# Nanobody variants against a RelE/ParE family toxin

The target was an archaeal type II toxin-antitoxin system RelE/ParE family toxin: MPFEIIETETFAKRFESLDKREQAWVRKTVTKLAGNPFTGKPLHFEWFREKKFEDKRLYYLIYPELRKVLIAAFGDKKGQQRIIDTIIRNLDAYKTLAGMIQ

The starting nanobody, numbered sequentially rather than by an antibody scheme, was: QVQLVESGGGLVQPGGSLRLSCAASGSTFPSYLMGWYRQAPGKQRELVAHITSSGSIKYADSVKGRFTISRDNAKNTVYLQMNSLKPEDTAVYYCNEIHLRPSIIGPGVITASISWGQGTQVTVSS

Computed backbone of the complex, before any changes:
Amino acid sequence: MPFEIIETETFAKRFESLDKREQAWVRKTVTKLAGNPFTGKPLHFEWFREKKFEDKRLYYLIYPELRKVLIAAFGDKKGQQRIIDTIIRNLDAYKTLAGMIQ
Amino acid sequence: QVQLVESGGGLVQPGGSLRLSCAASGSTFPSYLMGWYRQAPGKQRELVAHITSSGSIKYADSVKGRFTISRDNAKNTVYLQMNSLKPEDTAVYYCNEIHLRPSIIGPGVITASISWGQGTQVTVSS
């Protein structure tokens, strides 16, 4: 069964600001992640992964027990450490959000 | 756009009762889920209770049998009735709600938003 894909309101707003090529890639990538979210490159944890698009990365979290993926961020490599740090600071909030949705 | 305002906190003796209210504005009823969390000094924010739009309720083990969550659709308000209060219930209590909507990314993708109130202090002390 496919994974349910969740995005935050913050990410939804960022998606709207992306150009057409980036949006098309995100749509295609999210569809593939629903089928198999483990194809991305693991970062600090096996459930925290990235997918590469040119000099940019889509960052996402996998909740296997919930069969959910949370799309957390999209950004260039220059800002990668700030994005990762922000995601790590928010891990508990994201887990809470994913767990509250049934 | 949704604003959540908690009220009803205060100082109460052990064994006492308080009723918290959380008024939602912005015409978002029914939300997918509304709930109460609490945070004591030096501790992480923890779930106290939540209620879904379908009426399903969940309580933290530490409050089962003492606390009751309910909602009043006419007033757009969610309540937490807290009975048999103990010193360990002392915390700032936060109301929240979750809204879900379809994402523009594509079919089967859900956009989730969570809104928090500013919190109301509950102190249980002799």

All structures and binding effects described here were computed, not measured.

## Variant 1: I110F and S113H

Following I110F and S113H in CDR3, the target was predicted to be bound worse than by the starting design, the current lead. Binder F110 kept the backbone hydrogen bonds to target strand residues I5 and E7. H113 hydrogen-bonded to and lay against target E9, which serine had only grazed. These contacts did not explain the decline, and both changes were dropped.

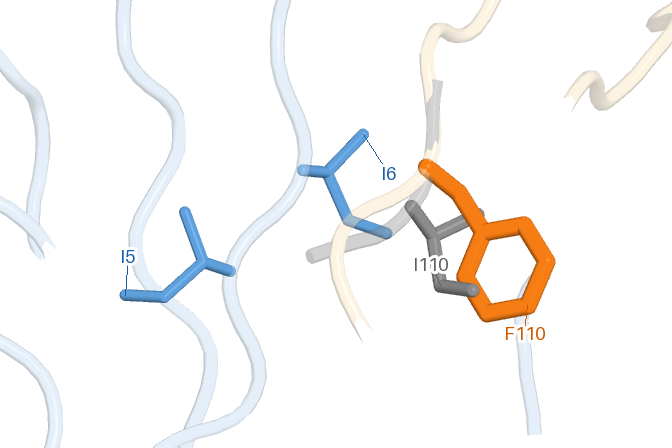
I110F beside target I5 and I6, with the old side chain gray, the new one orange and target residues blue. Dashes in these pictures mark polar contacts in a single prediction; the text counts only contacts that most of the models share.

## Variant 2: I105F and I114N

Predicted affinity after I105F and I114N in CDR3 fell far below that of the current lead. Binder I105 had nestled among target F11, F15, R27 and V30, and I114 against target L97. The variant could not be placed reliably, so its contacts were unknown. Crowding by the ring or loss of a hydrophobic contact could have been responsible.

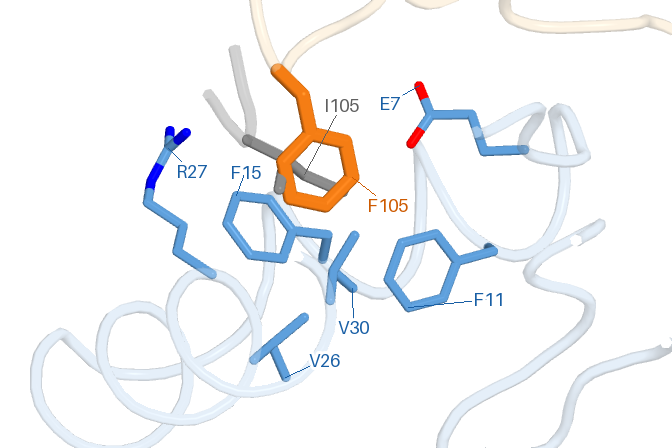
I105F with target F11, F15, R27 and V30.

## Variant 3: I98L and G106W

Relative to the current lead, I98L and G106W in CDR3 seemed to favor complex formation in the model. Binder G106 had scarcely reached target R27, whereas tryptophan covered R27 and V30, plausibly burying more nonpolar surface. L98 kept target L97 but lost M100.

The binder also settled differently. Its Y37 traded target M100 for D92 and A93, Y32 moved from target Q102 to M100, and I104 left target F15. Neither change could be credited alone, and both were carried forward.

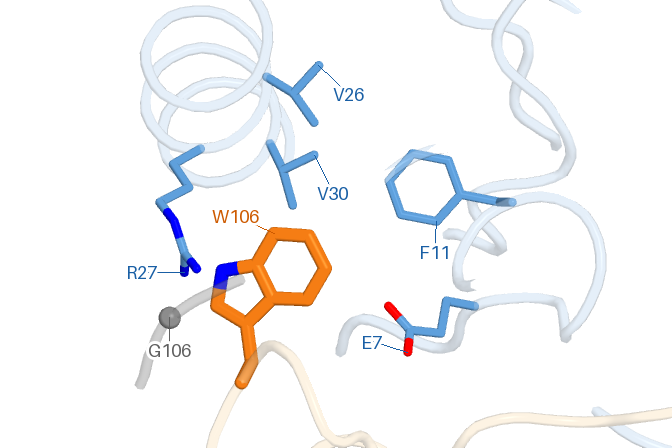
G106W with target F11, V26, R27 and V30.

## Variant 4: Y32F and I105L

With Y32F in CDR1 and I105L in CDR3, the predicted bond with the target was about as strong as in the current lead. Binder F32 stayed against target M100 but lacked the hydroxyl that had bonded to its backbone. L105 kept isoleucine's contacts with target A12 and F15, though not the backbone hydrogen bond to R27. Neither hydrogen bond appeared essential, and the lead stood.

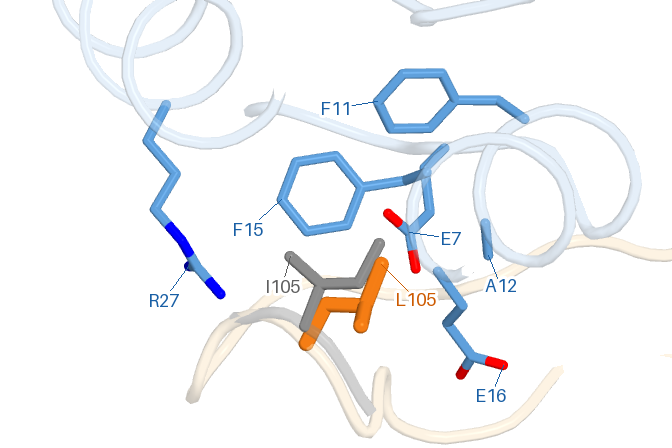
I105L with target A12, F15 and R27.

## Variant 5: W106Y and I110L

Following W106Y and I110L in CDR3, the target was expected to be bound worse than by the current lead. Binder Y106 still covered target R27 and V30 and added hydrogen bonds to the V26 and R27 backbone. L110 kept its backbone pairing with target E7 but lost I101, and framework R45 left target R89. The new hydrogen bonds may not have repaid the smaller ring or the lost nonpolar contact.

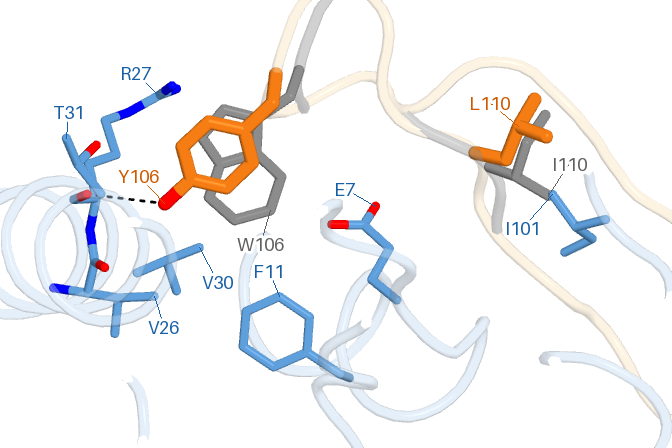
W106Y and I110L with target E7, V26, R27, V30 and I101.

## Variant 6: L98F and I105V

Computed affinity after L98F and I105V in CDR3 stayed near that of the current lead. Binder F98 reached target A93 as well as L97. The shorter V105 lost target A12 but kept F15 and the backbone bond to R27, while binder L33 lost target M100. Gains and losses may have balanced, and neither change was kept.

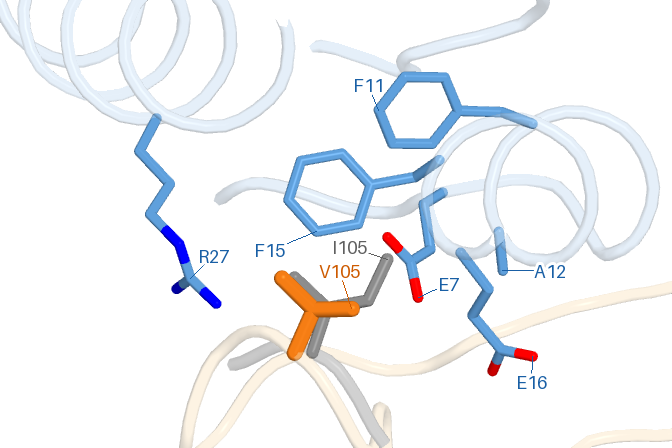
I105V with target A12, F15 and R27.

## Variant 7: H50L and S103R

Relative to the current lead, H50L in CDR2 and S103R in CDR3 seemed to strongly disfavor the modelled complex. Binder position 50 only brushed target T96 and M100 with either side chain. R103 replaced serine's hydrogen bond to target E7 with salt bridges to E7 and E16, and also touched A12.

Binder I114 gained target L97, but Y37 lost target D92 and R45 lost target R89. Exposed salt bridges often yield little, and these perhaps came at the expense of the framework's fit.

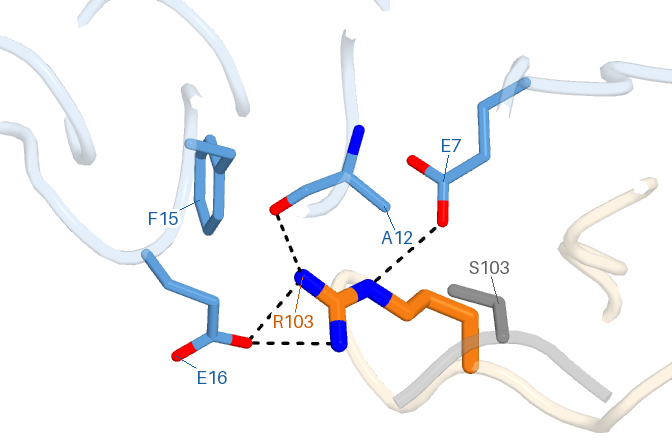
S103R with target E7, A12 and E16.

## Variant 8: R101H and I110V

With R101H and I110V in CDR3, the predicted bond with the target was weaker than in the current lead. Binder R101 had been only marginally near target E9 and A12, and histidine made no lasting contact. V110 preserved both the backbone pairing with target E7 and the contact with target I101. Such small differences left the result unexplained.

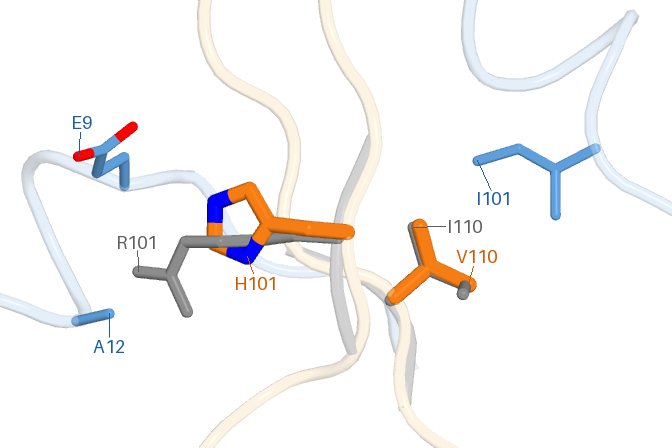
I110V and R101H with target E9, A12 and I101.

## Variant 9: L100F and R101P

Following L100F and R101P in CDR3, the target was predicted to be bound far worse than by the current lead. Binder F100 added target M100 to leucine's contacts with L97 and I101, while P101 did not engage the target. Further along the loop, V109 came away from target I5 and E7. Proline's rigid backbone or the bulkier ring may have distorted CDR3.

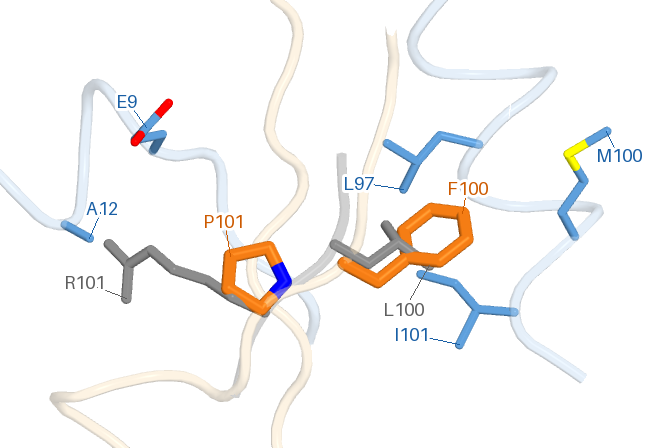
L100F and R101P with target E9, A12, L97, M100 and I101.

## Variant 10: L33F and V109H

Modelled affinity after L33F in CDR1 and V109H in CDR3 decreased from that of the current lead. Binder F33 lay against target M100, as leucine had. Where V109 had touched target I5 and E7, histidine touched E4 and I5 and hydrogen-bonded to the I5 backbone. Extra bulk at either site, or polarity beside the strand, may have been unfavorable.

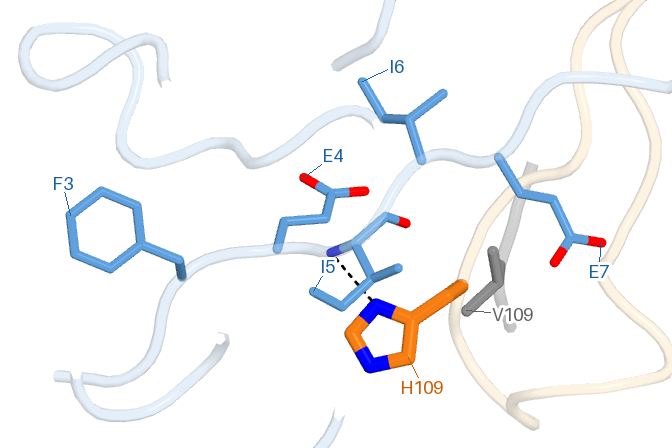
V109H with target E4, I5, I6 and E7.

## Variant 11: Y32R and R101D

Relative to the current lead, Y32R in CDR1 and R101D in CDR3 seemed to leave predicted complex formation about the same. Binder R32 gave up tyrosine's packing and hydrogen bond with target M100. D101 lost arginine's faint contact with target E9 and A12. Neither new residue held onto the target, suggesting that the old side chains had contributed little. The lead was unchanged.

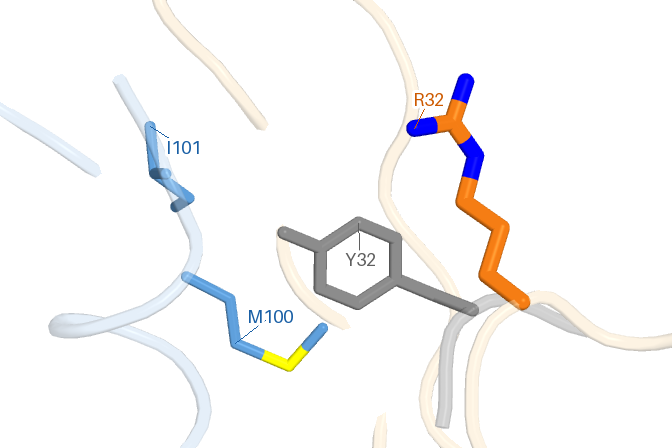
Y32R with target M100 and I101.

## Variant 12: S103K and T111P

With S103K and T111P in CDR3, the computed bond with the target was far weaker than in the current lead. Binder S103 and T111 had both hydrogen-bonded to target E7, and T111 had also rested against E7 and E9. K103 found no stable partner, and P111 merely skimmed target I5.

The binder reoriented, with Y37 exchanging target D92 for L97, and Q1 and Q44 reaching target K13 and I88. Proline lacks a backbone NH and suits strands poorly, so it may have compounded the loss of both hydroxyls.

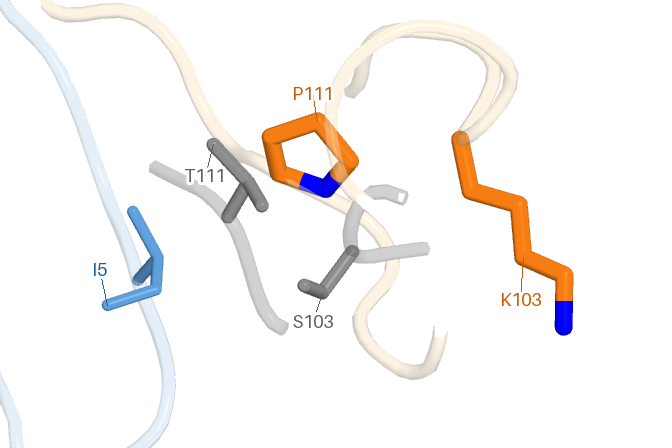
T111P and S103K near target I5, with the old binder laid onto the new pose.

## Variant 13: Y32R and L33A

Following Y32R and L33A in CDR1, the target was predicted to be bound far better than by the current lead. Both binder positions retreated from target M100: R32 made no persistent contact and A33 only a slight one. Instead, binder H50 and L98 closed against M100, and Y37 gained a hydrogen bond to target T96.

A smaller residue at 33 plausibly let the target helix sit closer. Y32R had appeared in the neutral variant 11, which pointed toward L33A without isolating it. Both changes were carried forward.

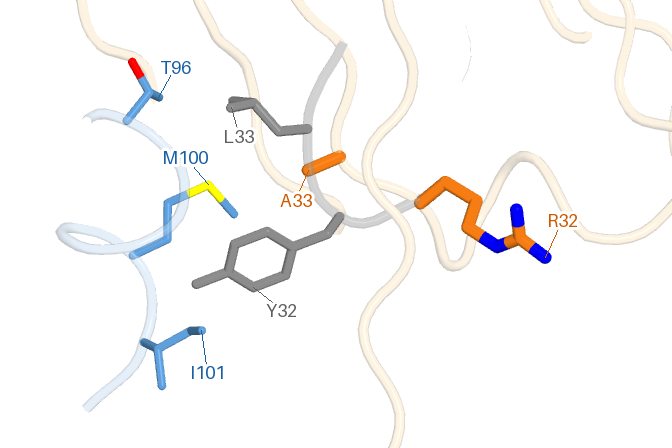
L33A and Y32R with target T96, M100 and I101.

## Variant 14: S103A and S113T

Predicted affinity after S103A and S113T in CDR3 dropped below that of the current lead. Binder A103 could not make serine's hydrogen bond to target E7. T113 hydrogen-bonded to target E9, where serine had simply rested, and I105 lost target A12. The new bond at E9 apparently did not make up for these losses.

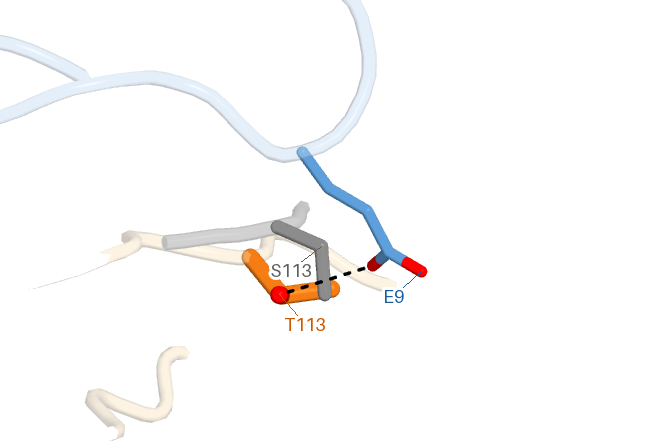
S113T with target E9.

## Variant 15: N96T and S113D

Relative to the current lead, N96T and S113D in CDR3 seemed to strongly disfavor the predicted complex. Binder T96 lost asparagine's slight contact with target A93. D113 stayed against target E9, where the two negative charges probably repelled each other. The framework loosened too, as binder Y37 and L47 lost hydrogen bonds to target T96 and D92, and W116 left target A93.

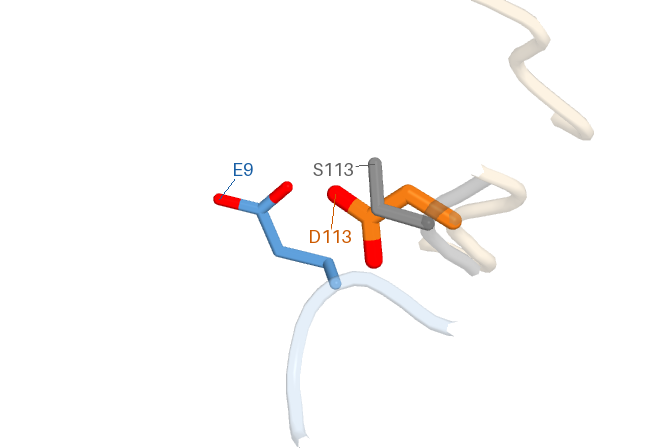
S113D with target E9.

## Variant 16: L98I and I114V

With L98I and I114V in CDR3, the modelled bond with the target was stronger than in the current lead. Binder I98, restored to its starting identity, kept target L97 and M100, while V114 kept target A93 and Y94. The unchanged partners offered no explanation, although a subtly better fit against the helix was possible. Both changes were carried forward.

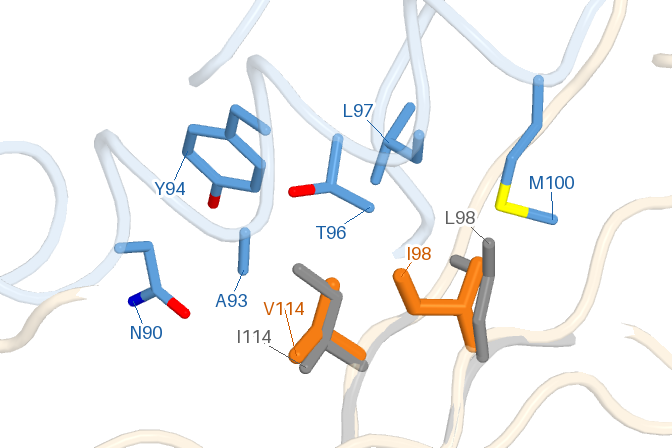
I114V and L98I with target A93, Y94, L97 and M100.

## Variant 17: L100H and A112G

Following L100H and A112G in CDR3, the target was expected to be bound far worse than by the current lead. Binder H100 touched target L97 as well as I101. G112 kept the backbone bonds to target E7 and E9 but lost alanine's contact with L97.

Binder H50 left target M100, although I98 gained target T96 and W106 gained target F11 and V26. A polar ring in a nonpolar patch, a missing methyl and a more flexible strand were all plausible costs.

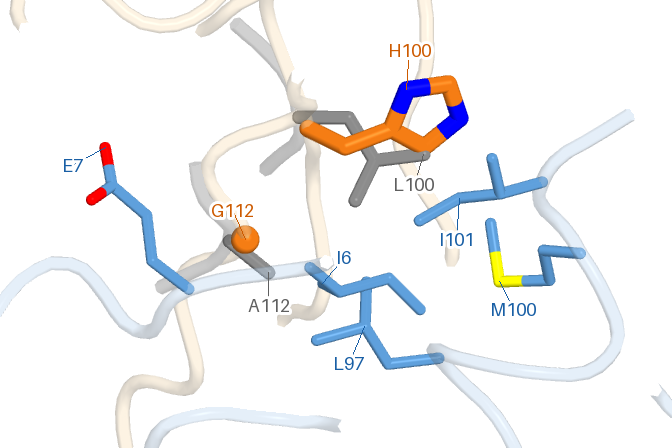
A112G and L100H with target E7, L97, M100 and I101.

## Variant 18: V109W and V114N

Computed affinity after V109W and V114N in CDR3 decreased sharply from that of the current lead. Binder V109 had lain against target I5 and I6, whereas tryptophan met E4 and I5. N114 retained only tenuous contact with target A93, Y94 and L97. Binder I105 gained target E7, and R45 lost target R89. As in variant 2, asparagine probably suited this hydrophobic site poorly, though it was never tried alone.

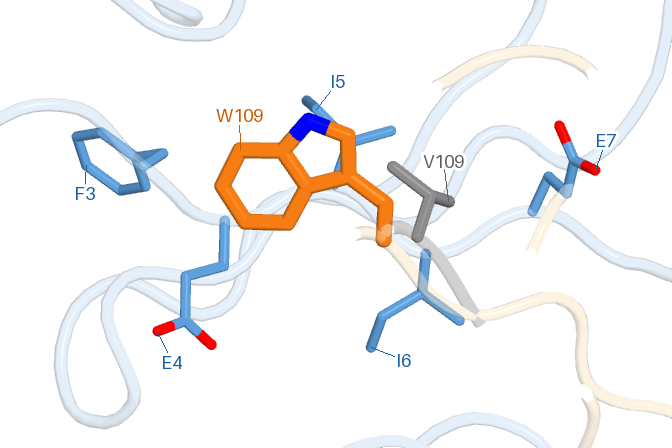
V109W with target E4, I5 and I6.

## The final design

Variant 16 was the best overall, with a confidently modelled interface and far better predicted binding than the start. It carried Y32R, L33A, G106W and I114V: QVQLVESGGGLVQPGGSLRLSCAASGSTFPSRAMGWYRQAPGKQRELVAHITSSGSIKYADSVKGRFTISRDNAKNTVYLQMNSLKPEDTAVYYCNEIHLRPSIIWPGVITASVSWGQGTQVTVSS

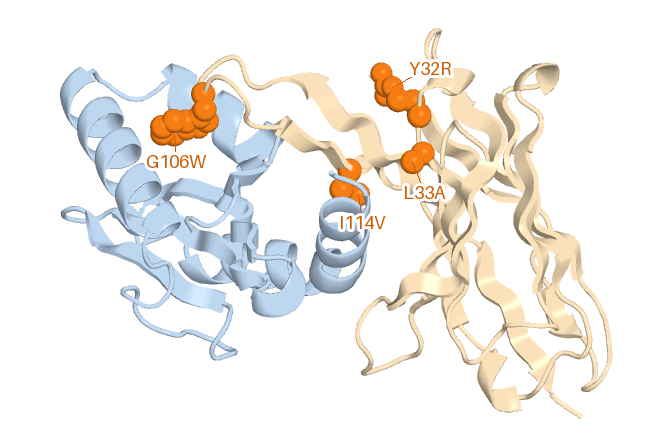
The final complex, with the target pale blue, the binder pale orange and side chains that differ from the start as orange spheres.

## What the target wanted

Because changes came in pairs, preferences at single positions remained inferences. The predictions favored a CDR3 whose backbone paired with target E7 and E9 through binder I110 and A112, with the hydroxyls of S103 and T111 bonding to E7. Nearby, they favored compact residues: valine at binder 109 and serine at 113.

Against target A93, Y94, L97, M100 and I101, they favored aliphatic side chains at binder I98, L100, I110, A112 and V114. A small residue at binder 33 appeared to let H50 and Y37 approach this helix, with L47 and W116 adding framework contacts. Target F15 suited an aliphatic residue at binder 105, and target R27 and V30 a tryptophan at 106. Binder positions 32 and 101 seemed less demanding, although R101 formed a salt bridge with target E9 in the final model.

The predictions disfavored variants with proline at binder 101 or 111, long basic residues at 103, bulky rings at 109, glycine at 112, an acid at 113, or polar residues at 100 or 114. Added hydrogen bonds and salt bridges did not by themselves signal better predicted binding.